Engineer: The target is an HTH hxlR-type domain-containing protein from Paenibacillaceae: MVYNVGKKRGDPMPVQLNECPVEVVISSLSGRWKIPIYRYLYNNNQPVRYSALLRHLPSISKKVLTEQLRELERDGIVERKSYPEPRPKVEYTLTSTGRSMIGFLDKISEWGMKHMLSQKEAQKS

The starting nanobody, numbered sequentially along its chain, is: QVQLVESGGGLVQAGGSLRLSCAASGSFSFEVVMGWYRQAPGKQRELVAAIDLFFKTKYGDFVKGRFTISRGNAKNTVYLQMNSLSVEDTAVYYCAALVVLPDGSVRFYWGQGTQVTVSS

Predicted structure:
Amino acid sequence: MVYNVGKKRGDPMPVQLNECPVEVVISSLSGRWKIPIYRYLYNNNQPVRYSALLRHLPSISKKVLTEQLRELERDGIVERKSYPEPRPKVEYTLTSTGRSMIGFLDKISEWGMKHMLSQKEAQKS
Amino acid sequence: QVQLVESGGGLVQAGGSLRLSCAASGSFSFEVVMGWYRQAPGKQRELVAAIDLFFKTKYGDFVKGRFTISRGNAKNTVYLQMNSLSVEDTAVYYCAALVVLPDGSVRFYWGQGTQVTVSS
């Protein structure tokens, strides 16, 4: 969606947002695995073992899962927890920022469901 | 571009069951909602079932608990389990998806359809 710069301000500035905030948020959750990972972590109230994620997401390779988690961590959505004792283990959980994303994801889902339901009248298209 | 491919249709006796599958592929960020529509000859296309990002579901009134939509944990795939089928369920069943594209736009896609025929 092209952002329309307000002409009413009397400013001739041609500046367009080169990185739309919506596009940035969308890209942070893009791909086959980001939403499934987010959903699994959101539904768990405690940190999740790497092995549990691998088991919950059949068909994902270790290489791909590690890459996806690193990207989510980089984007501040997921945090990695390491426990050296009593046994070394690595766990993942949503950050407070990541958990707060549920609000707009719910709204997107609600909007999408309403849009889908309304398509029965437009089924000729 | 996004492509939806249905499978699992066919001929079944009244009272029987079928399981439909639909797989989404192509360049998209994620699916907001996936679902199934059907169209019988001479009738308008109608919603059968839809499922969102968080597995919340909606069904057409005619389903009456006989069908169940589900979504794979990790795949862009949706399933429709159809039980207690009757002749009135004979139709072409279309997969549908509302997806977010990489540029943030939202697009609606249809599959090619799969025929379900229920014999008495």
């Amino acid at each position: 969606m092209v952002y329309n710069v307000g002409k009413k301000r009397g400013d001739p500035m041609p500046v367009q947002l080169n990185e739309c905030p919506v596009e940035v948020v969308i890209s942070s959750l893009s791909g086959r695995w980001k939403i499934p990972i987010y959903r699994y972590l959101y539904n768990n109230n405690q940190p999740v073992r790497y092995s549990a994620l691998l088991r919950h997401l059949p068909s994902i390779s270790k290489k791909v899962l590690t890459e996806q988690l690193r990207e989510l961590e980089r984007d501040g959505i997921v945090e990695r927890k390491s426990y050296p004792e009593p046994r070394p283990k690595v766990e993942y959980t949503l950050t407070s920022t990541g958990r707060s994303m549920i609000g707009f994801l719910d709204k997107i889902s609600e909007w999408g469901m309403k849009h889908m339901l309304s398509q029965k009248e437009a089924q000729k298209s | 571009q996004v492509q939806l491919v249905e499978s699992g249709g066919g001929l079944v006796q009244a009272g029987g069951s079928l399981r439909l599958s639909c797989a989404a592929s192509g360049s998209f960020s994620f699916e907001v909602v996936m679902g199934w529509y059907r169209q019988a000859p001479g009738k308008q296309r109608e919603l059968v079932a839809a499922i969102d990002l968080f597995f919340k579901t909606k069904y057409g009134d005619f389903v009456k608990g006989r069908f169940t939509i589900s979504r794979g944990n990790a795949k862009n795939t949706v399933y429709l389990q159809m039980n207690s089928l009757s002749v009135e369920d004979t139709a072409v069943y279309y997969c549908a998806a509302l997806v977010v594209l990489p540029d943030g736009s939202v697009r609606f896609y249809w599959g090619q359809g799969t025929q379900v025929t229920v014999s008495s």

Analyst: All structures and binding outcomes here are computed predictions, untested by experiment.

Engineer: What does the binder swap Phe55→Gly do in CDR2?

Analyst: Phe55 rests against target Arg39. The variant is predicted to bind about as well as the start, which remains the parent sequence. Glycine makes no lasting contact, so the ring seems dispensable.

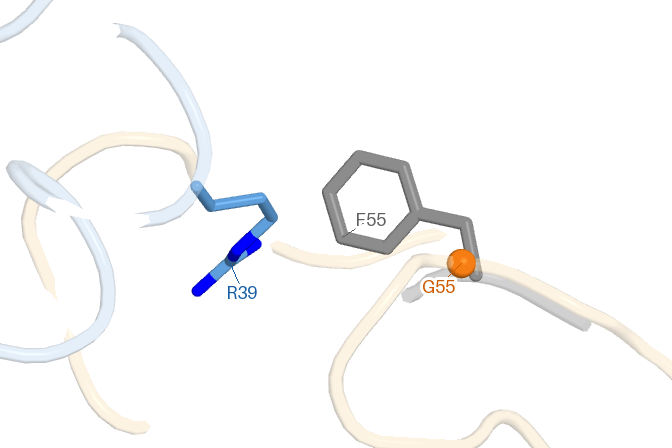
Phe55→Gly beside target Arg39, with the old side chain gray, the new residue orange and the target blue. Here and below, any dashes link polar atoms that lie close in one sampled model; the text goes by what most predictions agree on, which may be fewer bonds.

Engineer: And Val32→Thr in CDR1?

Analyst: Val32 touches target Ile108. The prediction comes out about level, and the parent sequence stays. Threonine, similar in shape, keeps that contact. Binder Ala74 gains a backbone hydrogen bond to target Arg32, perhaps offset by binder Lys75 bringing a like charge nearby.

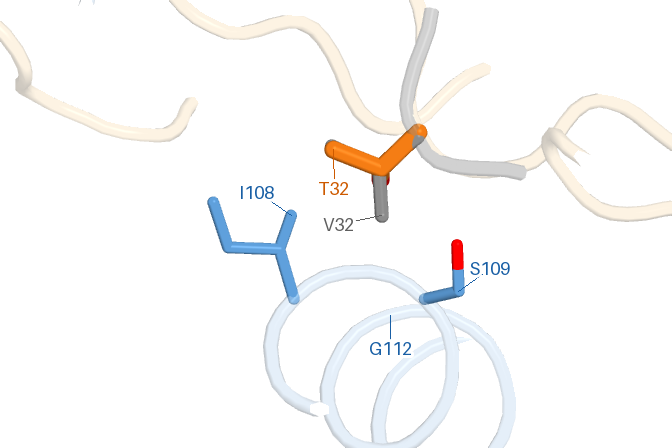
Val32→Thr with target Ile108, Ser109 and Gly112.

Engineer: What about Phe30→Val?

Analyst: This CDR1 ring lies against target Ile26 and Ile35. The swap is predicted to impair binding. No reliable pose emerges, but valine may be too short to span both isoleucines.

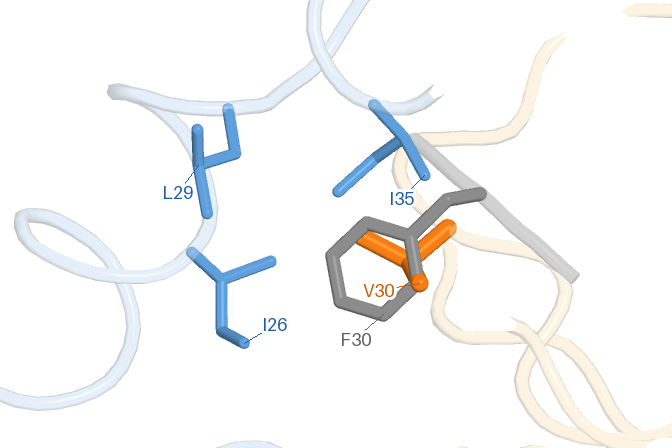
Phe30→Val with target Ile26, Leu29 and Ile35.

Engineer: How do Ala50→Lys and Asp52→Arg fare in CDR2?

Analyst: Ala50 meets target Met113, and Asp52 meets target Ser109. The pair is predicted to bind far worse. Its placement is uncertain, though two long, positive side chains could crowd this helix.

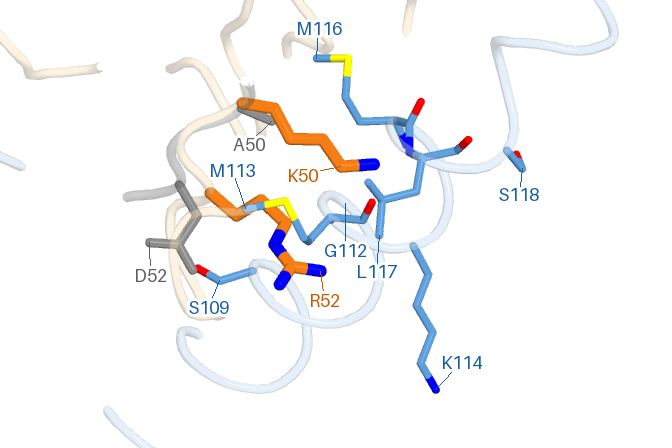
Ala50→Lys and Asp52→Arg overlaid on the parent's pose, near target Ser109 and Met113.

Engineer: And Gly35→Pro, Ile51→Leu and Leu53→Ile?

Analyst: Gly35 and Ile51 only graze target Met116 and Met113, respectively, while Leu53's backbone hydrogen-bonds to target Arg39. This trial comes out behind in the prediction, with no dependable pose to explain why. Proline might distort the binder's backbone, but its effect isn't isolated.

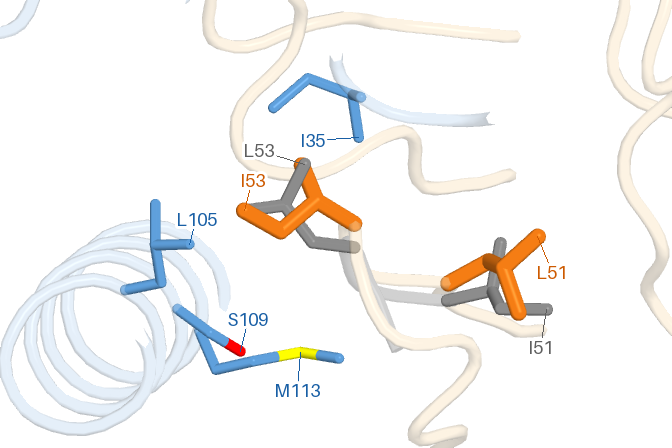
Leu53→Ile and Ile51→Leu with target Ile35, Leu105 and Met113.

Engineer: What about Leu53→Phe alone?

Analyst: Leu53 offers just that backbone bond to target Arg39. The swap is predicted to improve binding and enters the parent sequence. Phenylalanine keeps the bond and reaches target Ile35, Leu105 and Ile108, probably filling a hydrophobic patch between helices. Binder Asp52, Asn73 and Ala74 also gain hydrogen bonds to target Ser109, His56 and Arg32, respectively.

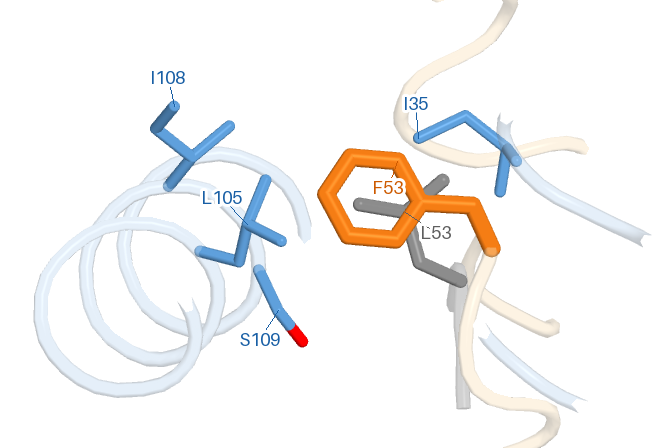
Leu53→Phe with target Ile35, Leu105 and Ile108.

Engineer: What happens with Ser29→Gly and Phe53→Asn?

Analyst: Ser29 in CDR1 hydrogen-bonds to target loop residues Ser30 and Gly31, and Phe53 covers the hydrophobic patch. The variant is predicted to bind worse. Gly29 only brushes the loop, while Asn53 keeps target Ile35 and Arg39 but loses Leu105 and Ile108. Either loss could matter, even though binder Phe30 now reaches Ile108.

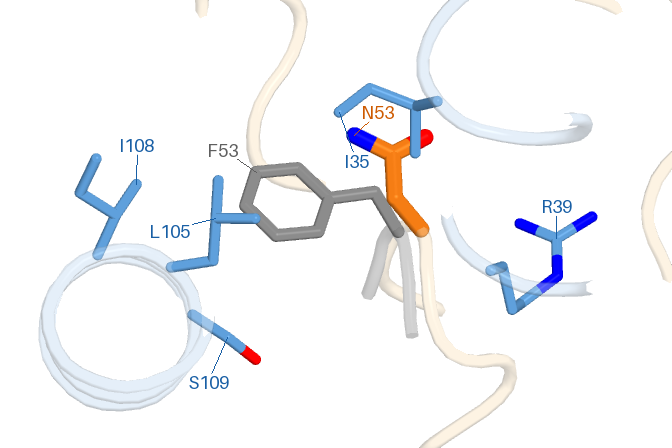
Phe53→Asn with target Ile35, Arg39, Leu105 and Ile108.

Engineer: And Asp52→Ser, Phe53→Ile and Phe54→Leu?

Analyst: Asp52 bonds to target Ser109, Phe53 occupies the patch, and Phe54 touches target Tyr38, Arg39, Ile102 and Leu105. The combination comes out far behind in the prediction. There is no trustworthy pose, but shrinking three neighbors may remove too much of CDR2's contact surface.

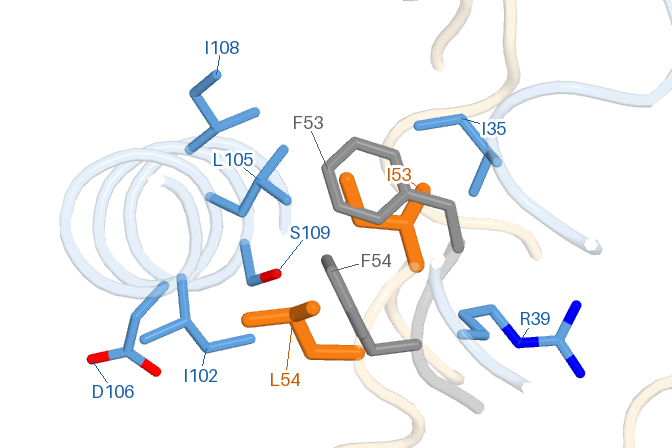
Phe53→Ile and Phe54→Leu with target Ile35, Ile102 and Leu105.

Engineer: How about Phe30→Tyr, Phe54→Met and Ala96→Phe?

Analyst: Phe30 meets target Ile26 and Ile35, Phe54 sits as before, and Ala96 in CDR3 touches target Met116. Together the swaps are predicted to impair binding. Tyr30 loses target Ile35, Met54 loses target Tyr38 and Ile102, and Phe96 stays on Met116. Binder Ser29 also loses its loop bonds, suggesting a looser fit that can't be assigned to one swap.

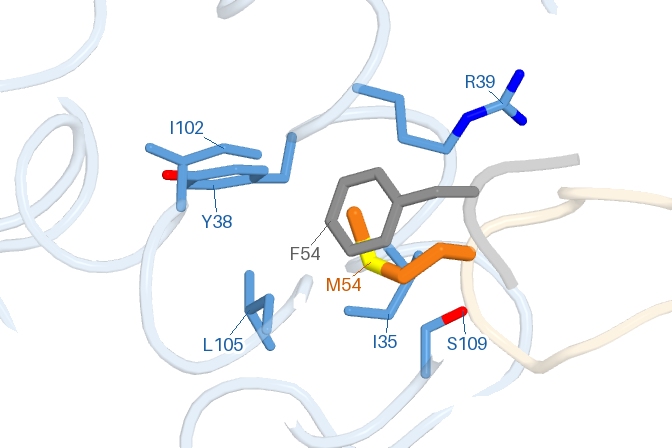
Phe54→Met with target Tyr38, Arg39, Ile102 and Leu105.

Engineer: What does Ser29→Asn do?

Analyst: Ser29 bonds to target Ser30 and, backbone to backbone, to Gly31. This variant is predicted to bind worse. Asparagine still touches Ser30, but both bonds disappear, as does binder Ala74's bond to target Arg32. Those losses are the likely cost.

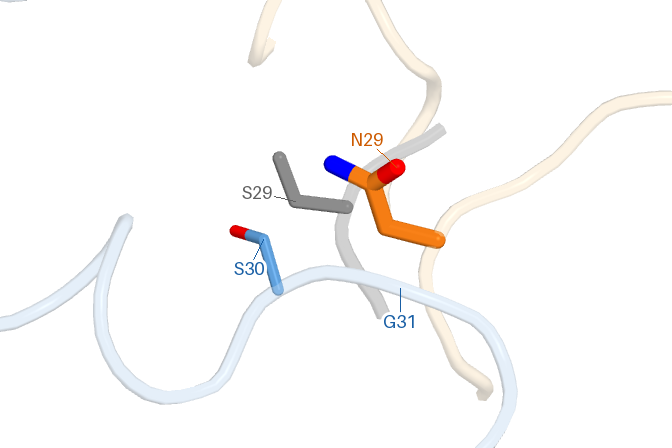
Ser29→Asn with target Ser30 and Gly31.

Engineer: And Ser29→Asn together with Phe54→Leu and Gly104→Leu?

Analyst: Ser29 holds the target loop, Phe54 spans target Tyr38, Arg39, Ile102 and Leu105, and Gly104 in CDR3 has no stable partner. The trio comes out ahead in the prediction and becomes the parent sequence. Leu104 reaches target Glu23 and Ile26, Leu54 touches target Ile102 and Ser109, and Asn29 keeps both loop bonds this time. Framework Tyr37 and Asn73 add interactions with target Lys120 and His56. The surface Leu104 covers plausibly helps, though no trial isolates it.

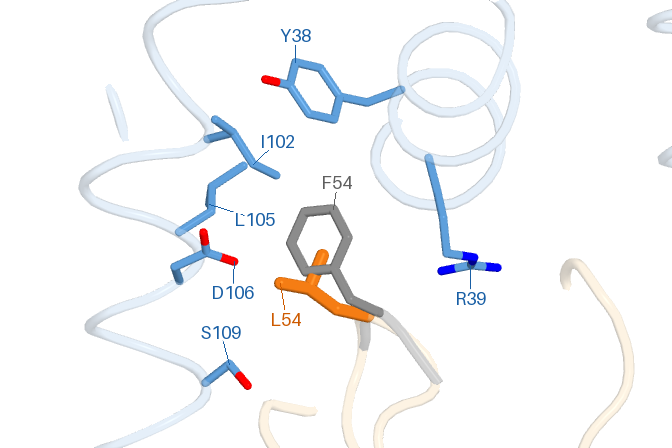
Phe54→Leu with target Tyr38, Arg39, Ile102 and Ser109.

Engineer: What about Asn29→His and Phe108→Met?

Analyst: Asn29 bonds to the target loop, and Phe108 in CDR3 lies against target Met116 and Gln119. The pair is predicted to bind better, and both are carried forward. His29 preserves the bonds and adds target Ile26, while Met108 retains the old ring's partners. Histidine's added contact may help, but either swap could be responsible.

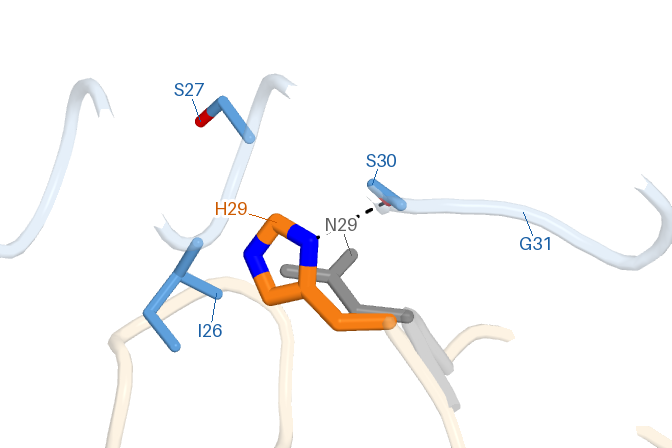
Asn29→His with target Ile26, Ser30 and Gly31.

Engineer: How do Phe30→Trp, Leu54→Trp and Lys56→Tyr fare?

Analyst: Phe30 touches target Ile26 and Ile35, and Leu54 now meets target Ile102, Leu105, Asp106 and Ser109. Binder Lys56 forms a salt bridge with that aspartate. This variant is predicted to bind far worse. Both tryptophans find new partners, including target Leu29 and Tyr38, but Tyr56 only skims target Met113 and the bridge is gone. Binder Phe53 and Leu98 also lose target Leu105 and Trp111. Lost charge pairing, excess bulk or both may be responsible.

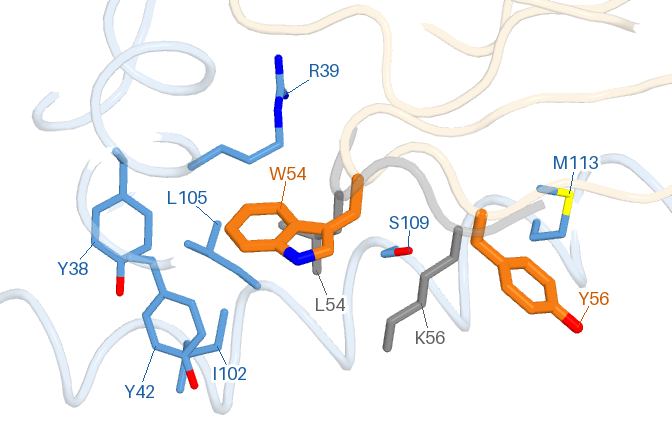
Leu54→Trp and Lys56→Tyr with target Tyr38, Arg39, Leu105 and Met113.

Engineer: And Leu54→Glu?

Analyst: Leu54 lies along the target helix from Ile102 to Ser109. The swap is predicted to impair binding greatly. Glutamate loses Ile102 and sits close to target Asp106, while binder Phe53 loses its bond to target Arg39. Repulsion between the acids in a partly hydrophobic site is the probable cause.

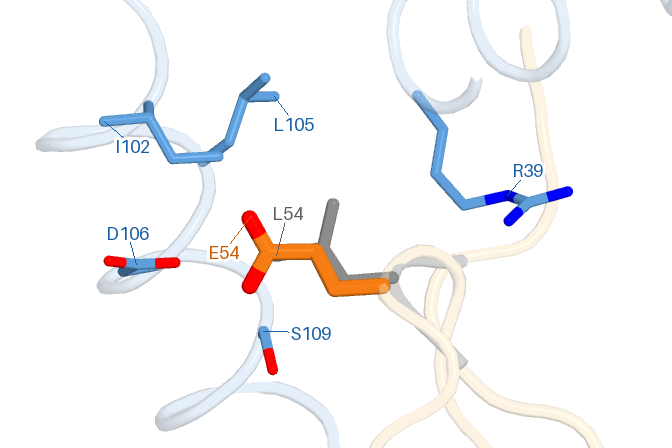
Leu54→Glu with target Ile102, Leu105 and Asp106.

Engineer: What does Asp52→Ser do alone?

Analyst: Asp52 bonds to target Ser109 and touches Met113 on the same helix. Serine comes out behind in the prediction. It keeps the bond but loses Met113, while binder Arg45 loses target Gln123 and binder Asn73 drops a bond to target His56. The Ser109 bond alone apparently isn't enough.

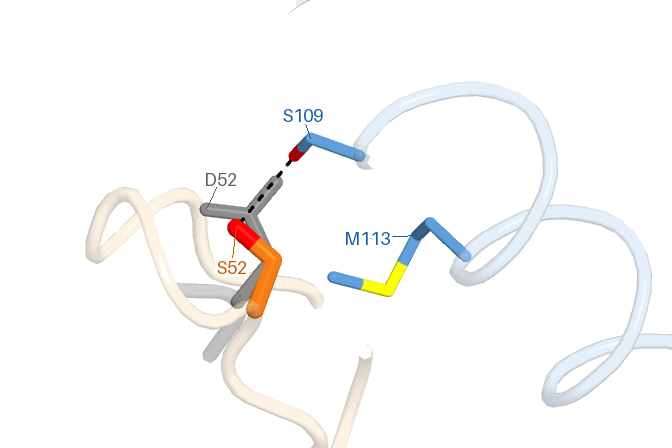
Asp52→Ser with target Ser109 and Met113.

Engineer: And Val32→Tyr with Ala50→Arg?

Analyst: These small residues face target Ile108 and Met113, respectively. The pair comes out far behind in the prediction, without a reliable pose. Crowding is plausible, and both trials that put a long, positive residue at binder position 50 fare badly, though neither isolates it.

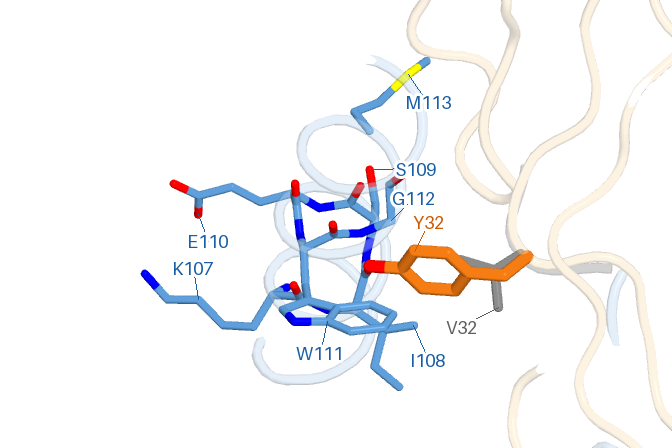
Val32→Tyr overlaid on the parent's pose, near target Ile108, Trp111 and Gly112.

Engineer: Which design leads overall?

Analyst: The one carrying Ser29→His, Leu53→Phe, Phe54→Leu, Gly104→Leu and Phe108→Met, which is predicted to bind far better than the start: QVQLVESGGGLVQAGGSLRLSCAASGSFHFEVVMGWYRQAPGKQRELVAAIDFLFKTKYGDFVKGRFTISRGNAKNTVYLQMNSLSVEDTAVYYCAALVVLPDLSVRMYWGQGTQVTVSS

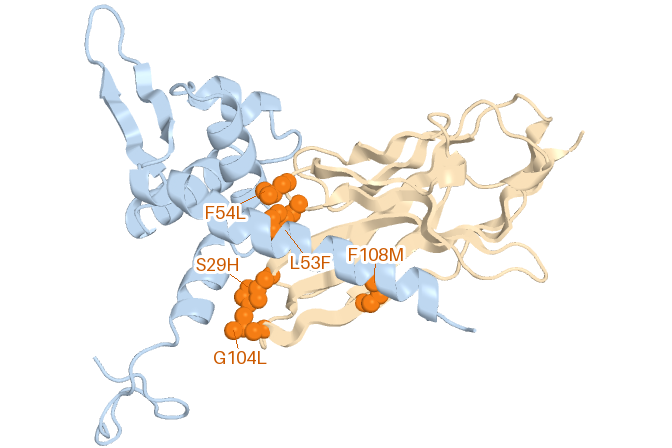
The final complex, with the target pale blue, the binder pale orange and changed side chains as orange spheres.

Engineer: What does this target want from a binder?

Analyst: The predictions favor hydrophobic side chains against its helices. The clearest cases are binder Phe53 on target Ile35, Leu105 and Ile108, and binder Phe30 on target Ile26 and Ile35. Binder Leu54, Leu104 and Met108 fit that pattern, although they arrive in combinations. Around them, the favored design places binder His29 to hydrogen-bond with target Ser30 and Gly31, binder Asp52 with target Ser109, and binder Lys56 opposite target Asp106.

On the binder, the predictions argue against an acid at 54 and against shrinking 30 or 52. Less certainly, they disfavor bulk at 32 and 50, a small polar residue at 53, and giving up the salt bridge at 56.